Biochemist: The target is the C-terminal domain of the RNA polymerase alpha chain from Pedobacter: MEKEDILDIPIEKLGFSSNFRRACDTMNVSTLNDITSVLPEQLINKKGFSYSWLGELSAYLDKKGLLHLLQRP

The starting nanobody, numbered sequentially rather than by an antibody scheme, is: EVQLVESGGGVVQPGGSLRLSCVASRIIYNLLAMAWYRQTPGNQRDWLATIIFERLKLYADSVKGRFTVSRDNAKNTVYLQMNSLRPEDTALYYCRDEIREYWGQGTLVTVSS

Modelled complex:
């Protein structure tokens, strides 16, 4: 399984906290690919976005070697 | 864990410029949301600027057009370029990691004739 294949797995199957999953539902994102394909300006303006949510997301992606997906222009 | 150290403060005349630096430790590499605040005695810390995802920059109206936030990833450093300084910009300036909620110790900027 390629590391990028986890980007299409439903977020609820990836072991995130319940607070993280609720925020994702509010933001109307279902997979990591839904998140990493959104322009940064649009992402920070979504209802449900918080720095706490971003922190959990970035820690997860860092562990998988995928943090660069949030840091590309 | 991130340790933040500000530097570059000092005394400058009105209309002058200063560049502040905030160096983050190399132990933590993912500084996705870094901000600058300032504080005068007896007041809350005021947000000034934030840099998110290396390139998205947000500014308070009071400093827009005069201050610029930037980042050098190779040095784990965030900068605040302050131009056209005024006496009301005199304050203790802090950087903050917005995700981890860490503050630096602050660097003093004094703008006086």
């Amino acid at each position: 399984m390629e590391k990028e294949d986890i980007l299409d797995i439903p977020i609820e199957k990836l072991g995130f906290s319940s607070n993280f999953r609720r925020a994702c539902d509010t933001m109307n994102v279902s997979t990591l690919n839904d998140i990493t394909s959104v322009l940064p300006e649009q992402l920070i303006n979504k209802k449900g976005f918080s720095y706490s949510w971003l922190g959990e997301l970035s820690a997860y992606l860092d562990k998988k070697g995928l943090l660069h997906l949030l840091q590309r222009p | 864990e991130v340790q933040l150290v500000e530097s570059g403060g000092g005394v400058v005349q009105p209309g002058g410029s200063l560049r502040l630096s905030c160096v983050a430790s190399r132990i933590i590499y993912n500084l996705l949301a870094m901000a600058w605040y300032r504080q005068t005695p007896g007041n809350q810390r005021d947000w000034l600027a934030t840099i998110i995802f290396e390139r998205l920059k947000l500014y308070a109206d009071s400093v827009k057009g005069r201050f610029t936030v930037s980042r050098d990833n190779a040095k784990n450093t965030v900068y605040l370029q302050m131009n056209s300084l005024r006496p009301e910009d005199t304050a203790l300036y802090y950087c903050r990691d917005e995700i981890r909620e860490y503050w630096g110790q602050g660097t003093l900027v004094t703008v006086s004739s």

Structural biologist: All the structures and binding effects here are computed predictions, not laboratory measurements.

Biochemist: The first trial makes N30H/E54G/L56V in the nanobody. What happens?

Structural biologist: It outperforms the starting design in silico and becomes the parent. In CDR1, His30 rests on target Leu67, as asparagine did. In CDR2, Gly54 gives up a faint contact with target Gln71, while Val56 keeps target Glu41 and Ile44 and adds Pro40. Valine may fit that patch better, but the three replacements share the credit.

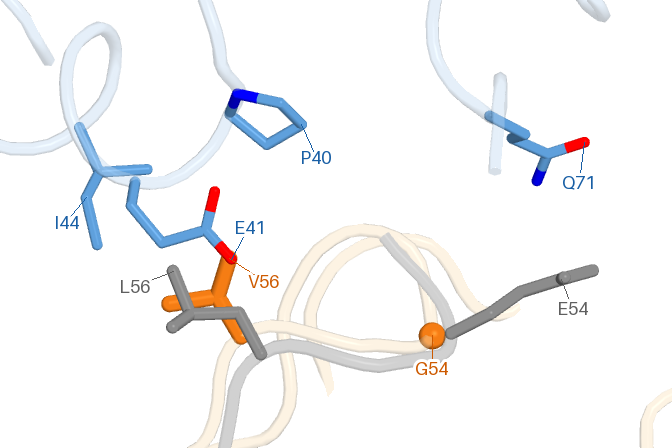
Binder L56V and E54G near target Pro40, Glu41, Ile44 and Gln71, with old side chains gray, new ones orange and target residues blue. The close-ups each come from a single predicted structure, whose polar contacts are dashed; the text follows the consensus of the predictions, so the two can differ.

Biochemist: What about F53L, also in CDR2?

Structural biologist: The modelled interaction gets much stronger, so this is the new parent. Phenylalanine lay against target Pro40, Leu43, Ile44, Leu54 and Leu70; leucine keeps only Pro40 and Leu54. The contacts alone don't explain the gain, though this hydrophobic patch may accommodate a smaller, flexible side chain more easily than a rigid ring.

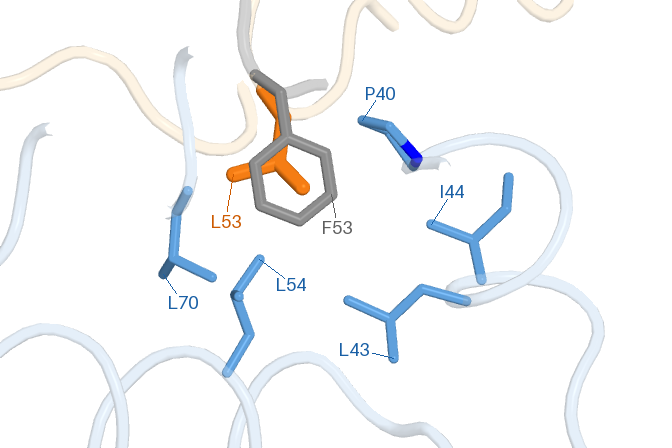
Binder F53L beside target Pro40, Leu43, Ile44, Leu54 and Leu70.

Biochemist: And V56L, restoring the original leucine?

Structural biologist: That underperforms in silico, and valine stays. Both touch target Pro40, Glu41 and Ile44, so I can only infer that the shorter, beta-branched shape fits better.

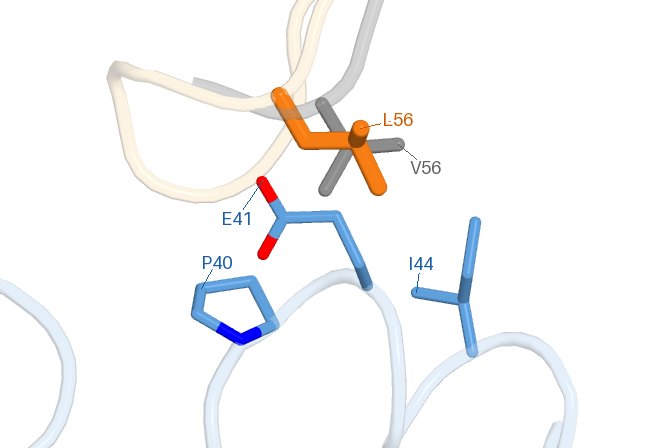
Binder V56L beside target Pro40, Glu41 and Ile44.

Biochemist: How does H30N/I52V/V56L compare with the parent?

Structural biologist: It falls far behind in silico. Asn30 keeps target Leu67 but lacks the hydrogen bond that the parent's His30 makes to target Asp62. In CDR2, Val52 still meets target Ile44 and Tyr51, Leu56 loses target Pro40, and Arg55 loses its bond to the target's Pro73 backbone. Leu56 is unfavorable alone, but the others may add to the cost.

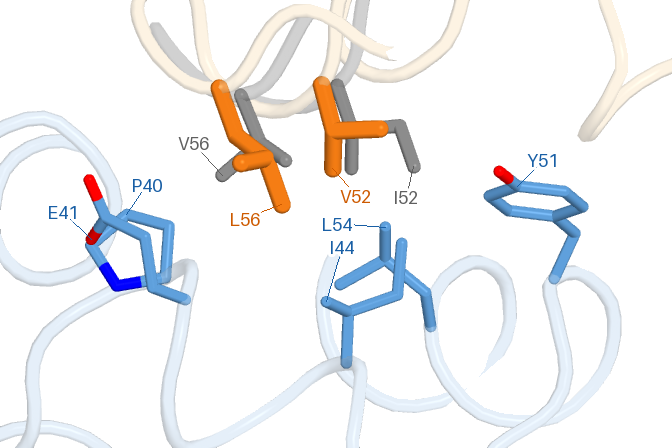
Binder V56L and I52V near target Pro40, Glu41, Ile44, Tyr51 and Leu54.

Biochemist: What does Y29S/I52L/R55N do?

Structural biologist: The modelled interaction is about unchanged, and the parent stays. Asn55 abandons arginine's contact with target Pro40, its salt bridge to Glu41 and its hydrogen bonds to the Arg72 and Pro73 backbone. Leu52 keeps isoleucine's partners. In CDR1, Ser29 gains a bond to target Asp62, His30 bonds to target Ser58, and Leu32 reaches target Leu70, perhaps offsetting the losses.

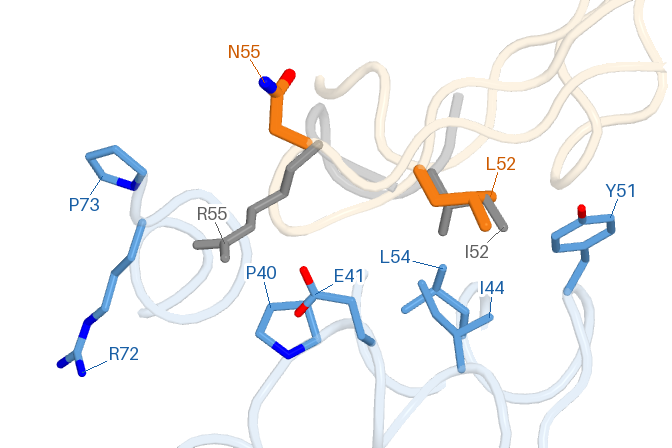
Binder R55N and I52L near target Pro40, Glu41, Ile44, Tyr51, Arg72 and Pro73.

Biochemist: Take H30F/A33E/E98M.

Structural biologist: It underperforms badly in silico, with no reliable placement on the target. In the parent, His30 bonds to target Asp62, while Ala33 in CDR1 and Glu98 in CDR3 lie against target Tyr51. Phenylalanine cannot make that bond, and glutamate at 33 could crowd the tyrosine, but both explanations are conjecture.

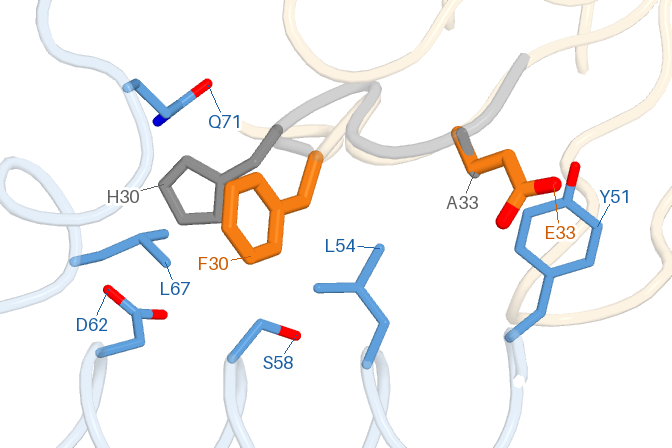
Binder H30F and A33E laid onto the parent's pose, near target Tyr51, Ser58, Asp62 and Leu67.

Biochemist: And Y29S by itself?

Structural biologist: It ties with the parent in silico and isn't kept. Neither tyrosine nor serine holds a steady target contact here, so serine's earlier bond to target Asp62 seems to depend on context.

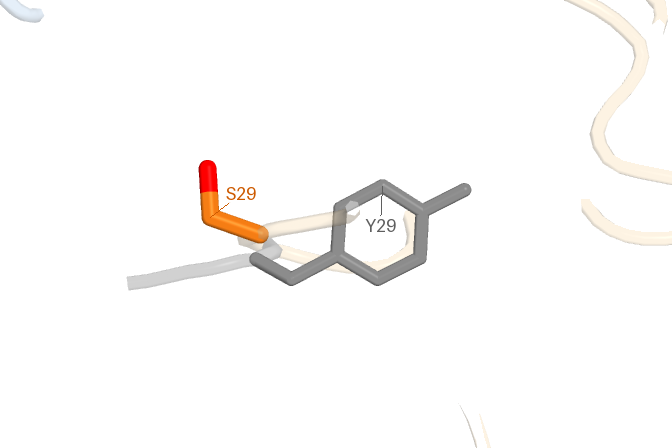
Binder Y29S, with no target residue close enough to be drawn.

Biochemist: How about I52L/R55N/L58K, all in CDR2?

Structural biologist: The modelled interaction weakens sharply. Leu52 stays on target Ile44 and Tyr51, and Asn55 again sheds arginine's contacts. Lys58 just brushes target Ile44 and Asn45, where leucine had no steady contact. The first two replacements were tolerated alongside Ser29, so a charge near hydrophobic Ile44 is a suspect, though not an isolated one.

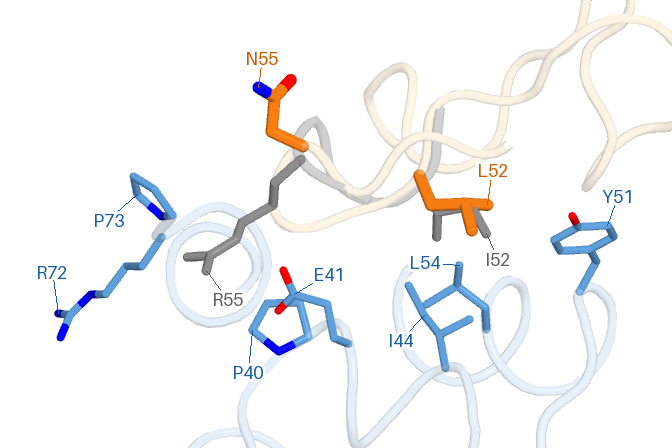
Binder R55N and I52L near target Pro40, Glu41, Ile44, Tyr51, Arg72 and Pro73.

Biochemist: What comes of T50N/I52L/L58K?

Structural biologist: The parent outperforms it in silico. Asn50 in CDR2 only grazes target Tyr51, as threonine did, Leu52 keeps the same partners, and Lys58 again skims target Ile44 and Asn45. Little in these contacts accounts for the decline.

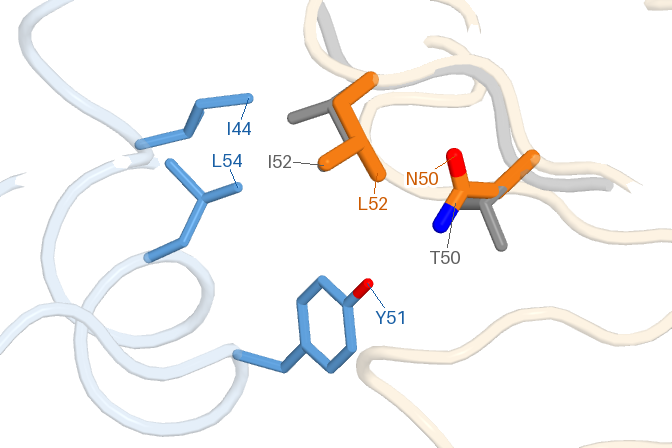
Binder I52L and T50N near target Ile44, Tyr51 and Leu54.

Biochemist: Suppose the replacements are I52L/L53F/E98N.

Structural biologist: Then the modelled interaction gets weaker. Leu52 and Asn98 both remain on target Tyr51. Phe53 extends beyond target Pro40 and Leu54 to Leu43, Ile44, Phe49 and Leu70. The result agrees with the earlier preference for leucine there: touching more residues need not mean fitting better.

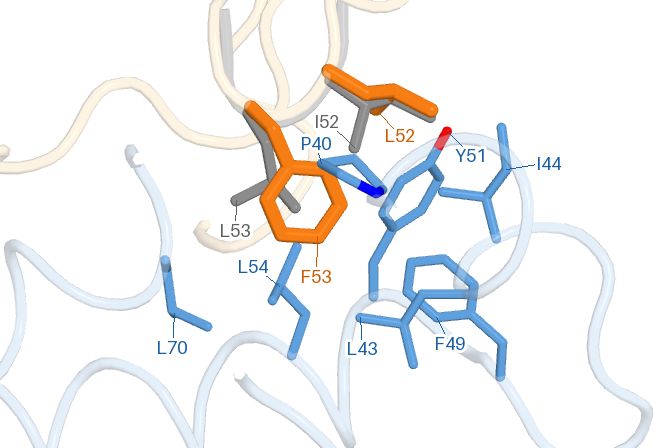
Binder L53F and I52L near target Pro40, Leu43, Ile44, Phe49, Tyr51, Leu54 and Leu70.

Biochemist: Where does H30L/A33S/T50I land?

Structural biologist: Far below the parent in silico. Leu30 trades the bond to target Asp62 and the contact with Leu67 for a contact with Gln71. Ser33 stays on target Tyr51, and Ile50 meets that ring more fully than threonine did. Binder Arg55 and Arg71 also lose hydrogen bonds to the target. Removing histidine's polar ring plausibly contributes.

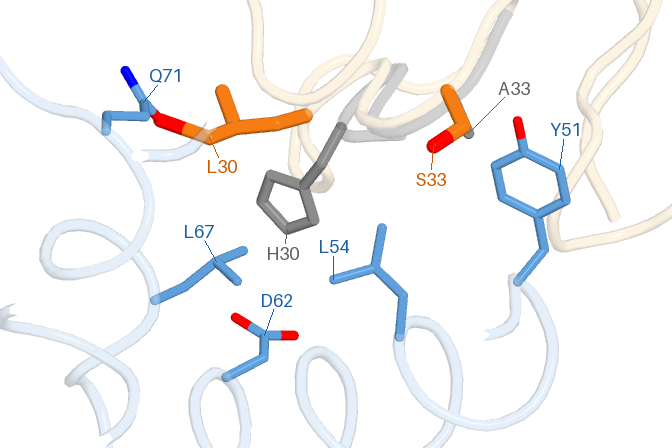
Binder H30L and A33S near target Tyr51, Leu54, Asp62, Leu67 and Gln71.

Biochemist: What about Y29S/T50N/R55N?

Structural biologist: It outperforms in silico and takes over as parent. Asn50's amide now hydrogen-bonds to target Tyr51, Ser29 grazes target Asp62, and Asn55 gives up arginine's contacts. Binder Leu32 and Leu53 settle onto target Leu70, with which Gly54 forms a backbone-to-backbone hydrogen bond. Releasing the arginine may let the loop reseat, but each replacement has appeared before without a gain, so the combination seems to matter.

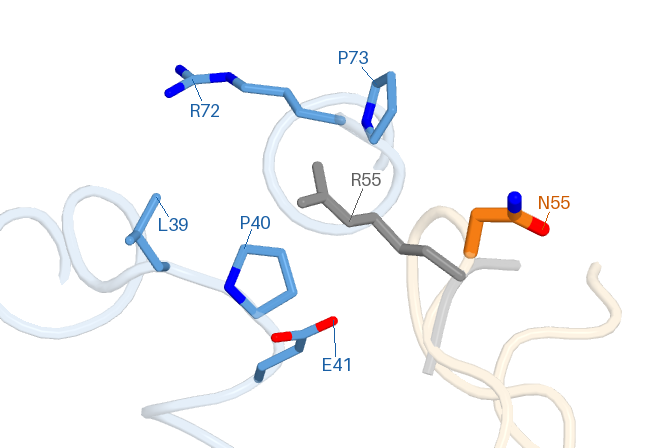
Binder R55N near target Leu39, Pro40, Glu41, Arg72 and Pro73.

Biochemist: From that parent, what does L53F/V56W/I99L give?

Structural biologist: A much weaker modelled interaction. Phe53 adds target Leu43 and Ile44, Trp56 keeps valine's partners, and Leu99 in CDR3 adds target Tyr51 to Leu54 and Gly55. However, Gly54 loses its backbone bond, and binder Ile52 and Leu58 come off target Ile44. The two large rings may be displacing CDR2.

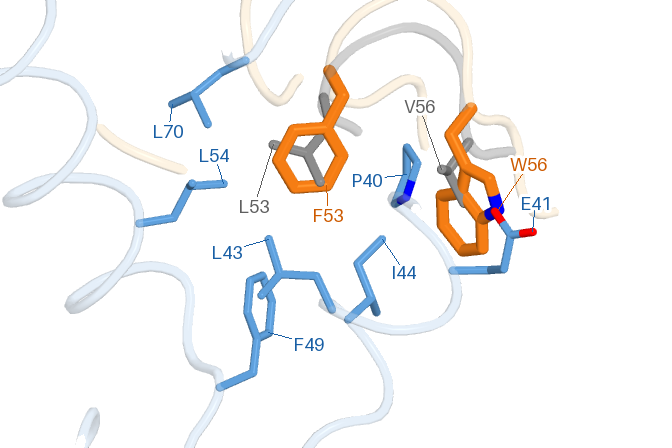
Binder L53F and V56W near target Pro40, Glu41, Leu43, Ile44, Leu54 and Leu70.

Biochemist: And N50S/I52V/I99Y?

Structural biologist: In silico, it underperforms by a wide margin. Ser50 loses the bond to target Tyr51, and Val52 loses target Ile44, perhaps because both are too short. Tyr99 leaves target Leu54, keeps Gly55, touches Tyr51 and bonds to Ser58. Any of the three could be responsible.

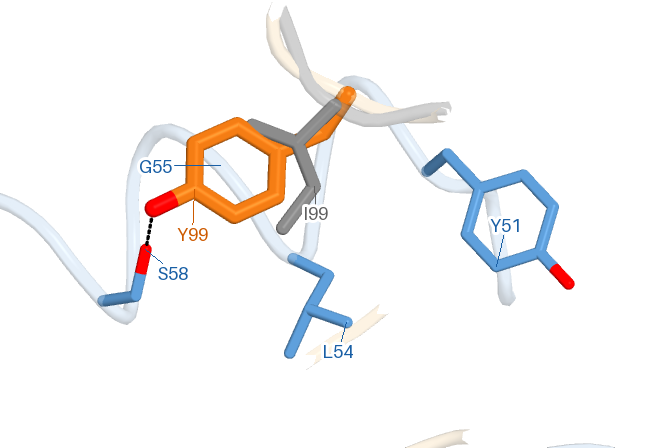
Binder I99Y beside target Tyr51, Leu54, Gly55 and Ser58.

Biochemist: How does H30L/L53W/G54W fare?

Structural biologist: The modelled interaction is far weaker. Leu30 cannot make the bond that this parent's histidine forms with target Ser58. Trp53 spreads across the hydrophobic patch as far as target Phe49 and Trp53. Binder Trp54 touches target Pro40, Leu70, Gln71 and Arg72 but lacks glycine's backbone bond. Bulk again seems a poor substitute for close fit.

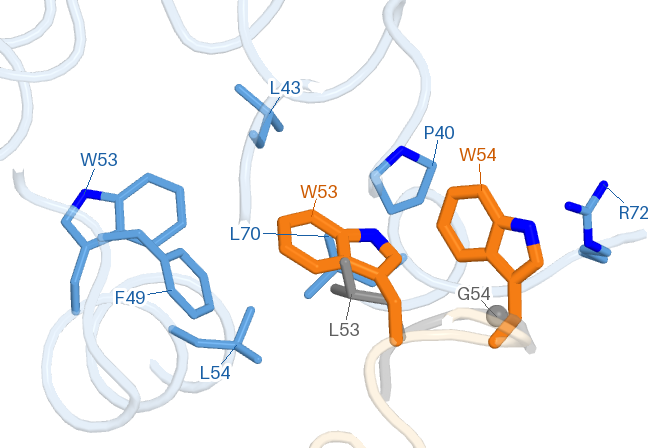
Binder L53W and G54W near target Pro40, Leu43, Phe49, Trp53, Leu54, Leu70 and Arg72.

Biochemist: What happens with L58W/E98I/I99F?

Structural biologist: It greatly underperforms in silico, and its position on the target is uncertain. In the parent, Leu58 meets target Ile44, Glu98 meets target Tyr51, and Ile99 covers target Leu54 and Gly55. Larger rings might not fit there, but no dependable contacts exist to check that against.

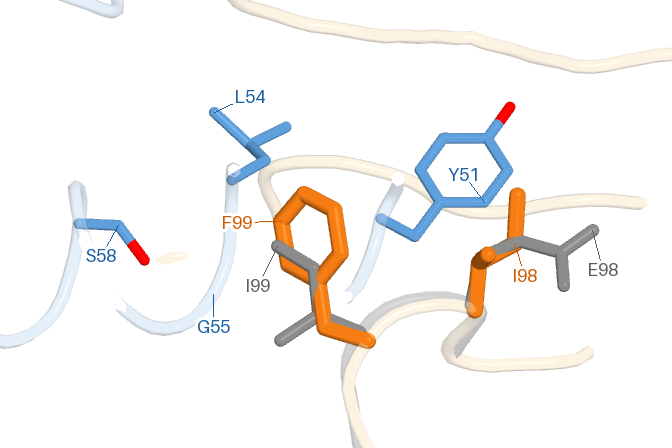
Binder I99F and E98I laid onto the parent's pose, near target Tyr51, Leu54, Gly55 and Ser58.

Biochemist: Which design is best overall?

Structural biologist: The one carrying Y29S/N30H/T50N/F53L/E54G/R55N/L56V, which far outperforms the start in silico and has a confidently predicted interface: EVQLVESGGGVVQPGGSLRLSCVASRIISHLLAMAWYRQTPGNQRDWLANIILGNVKLYADSVKGRFTVSRDNAKNTVYLQMNSLRPEDTALYYCRDEIREYWGQGTLVTVSS

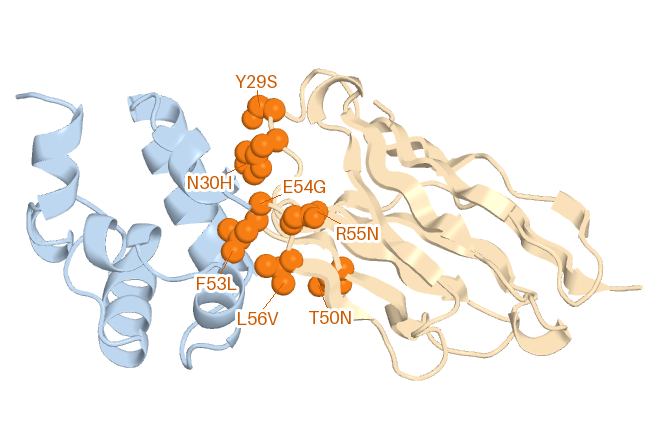
The whole final complex, with the target pale blue, the binder pale orange and side chains that differ from the start as orange spheres.

Biochemist: So what does this target want from a binder?

Structural biologist: The predictions favor compact aliphatic side chains on its hydrophobic face. The clearest cases, each tested alone, are Leu53 against target Pro40, Leu54 and Leu70, and Val56 against target Pro40, Glu41 and Ile44. Around them, binder Ile52 and Leu58 cover target Ile44, Leu32 meets target Leu70, and Ile99 lies on target Leu54 and Gly55. Target Tyr51 is surrounded by binder Ala33, Ile52 and Glu98.

With less certainty, they favor a few polar anchors: His30 bonding to target Ser58 or Asp62, Asn50 bonding to target Tyr51, and Gly54 pairing with the backbone of target Leu70. Binder Arg55's salt bridge appears dispensable. The predictions argue against phenylalanine at binder position 53 and leucine at 56. On evidence from combined replacements only, they also discourage large rings at 54, 56, 58 and 99, tryptophan at 53, lysine at 58, valine at 52 and purely hydrophobic side chains at 30.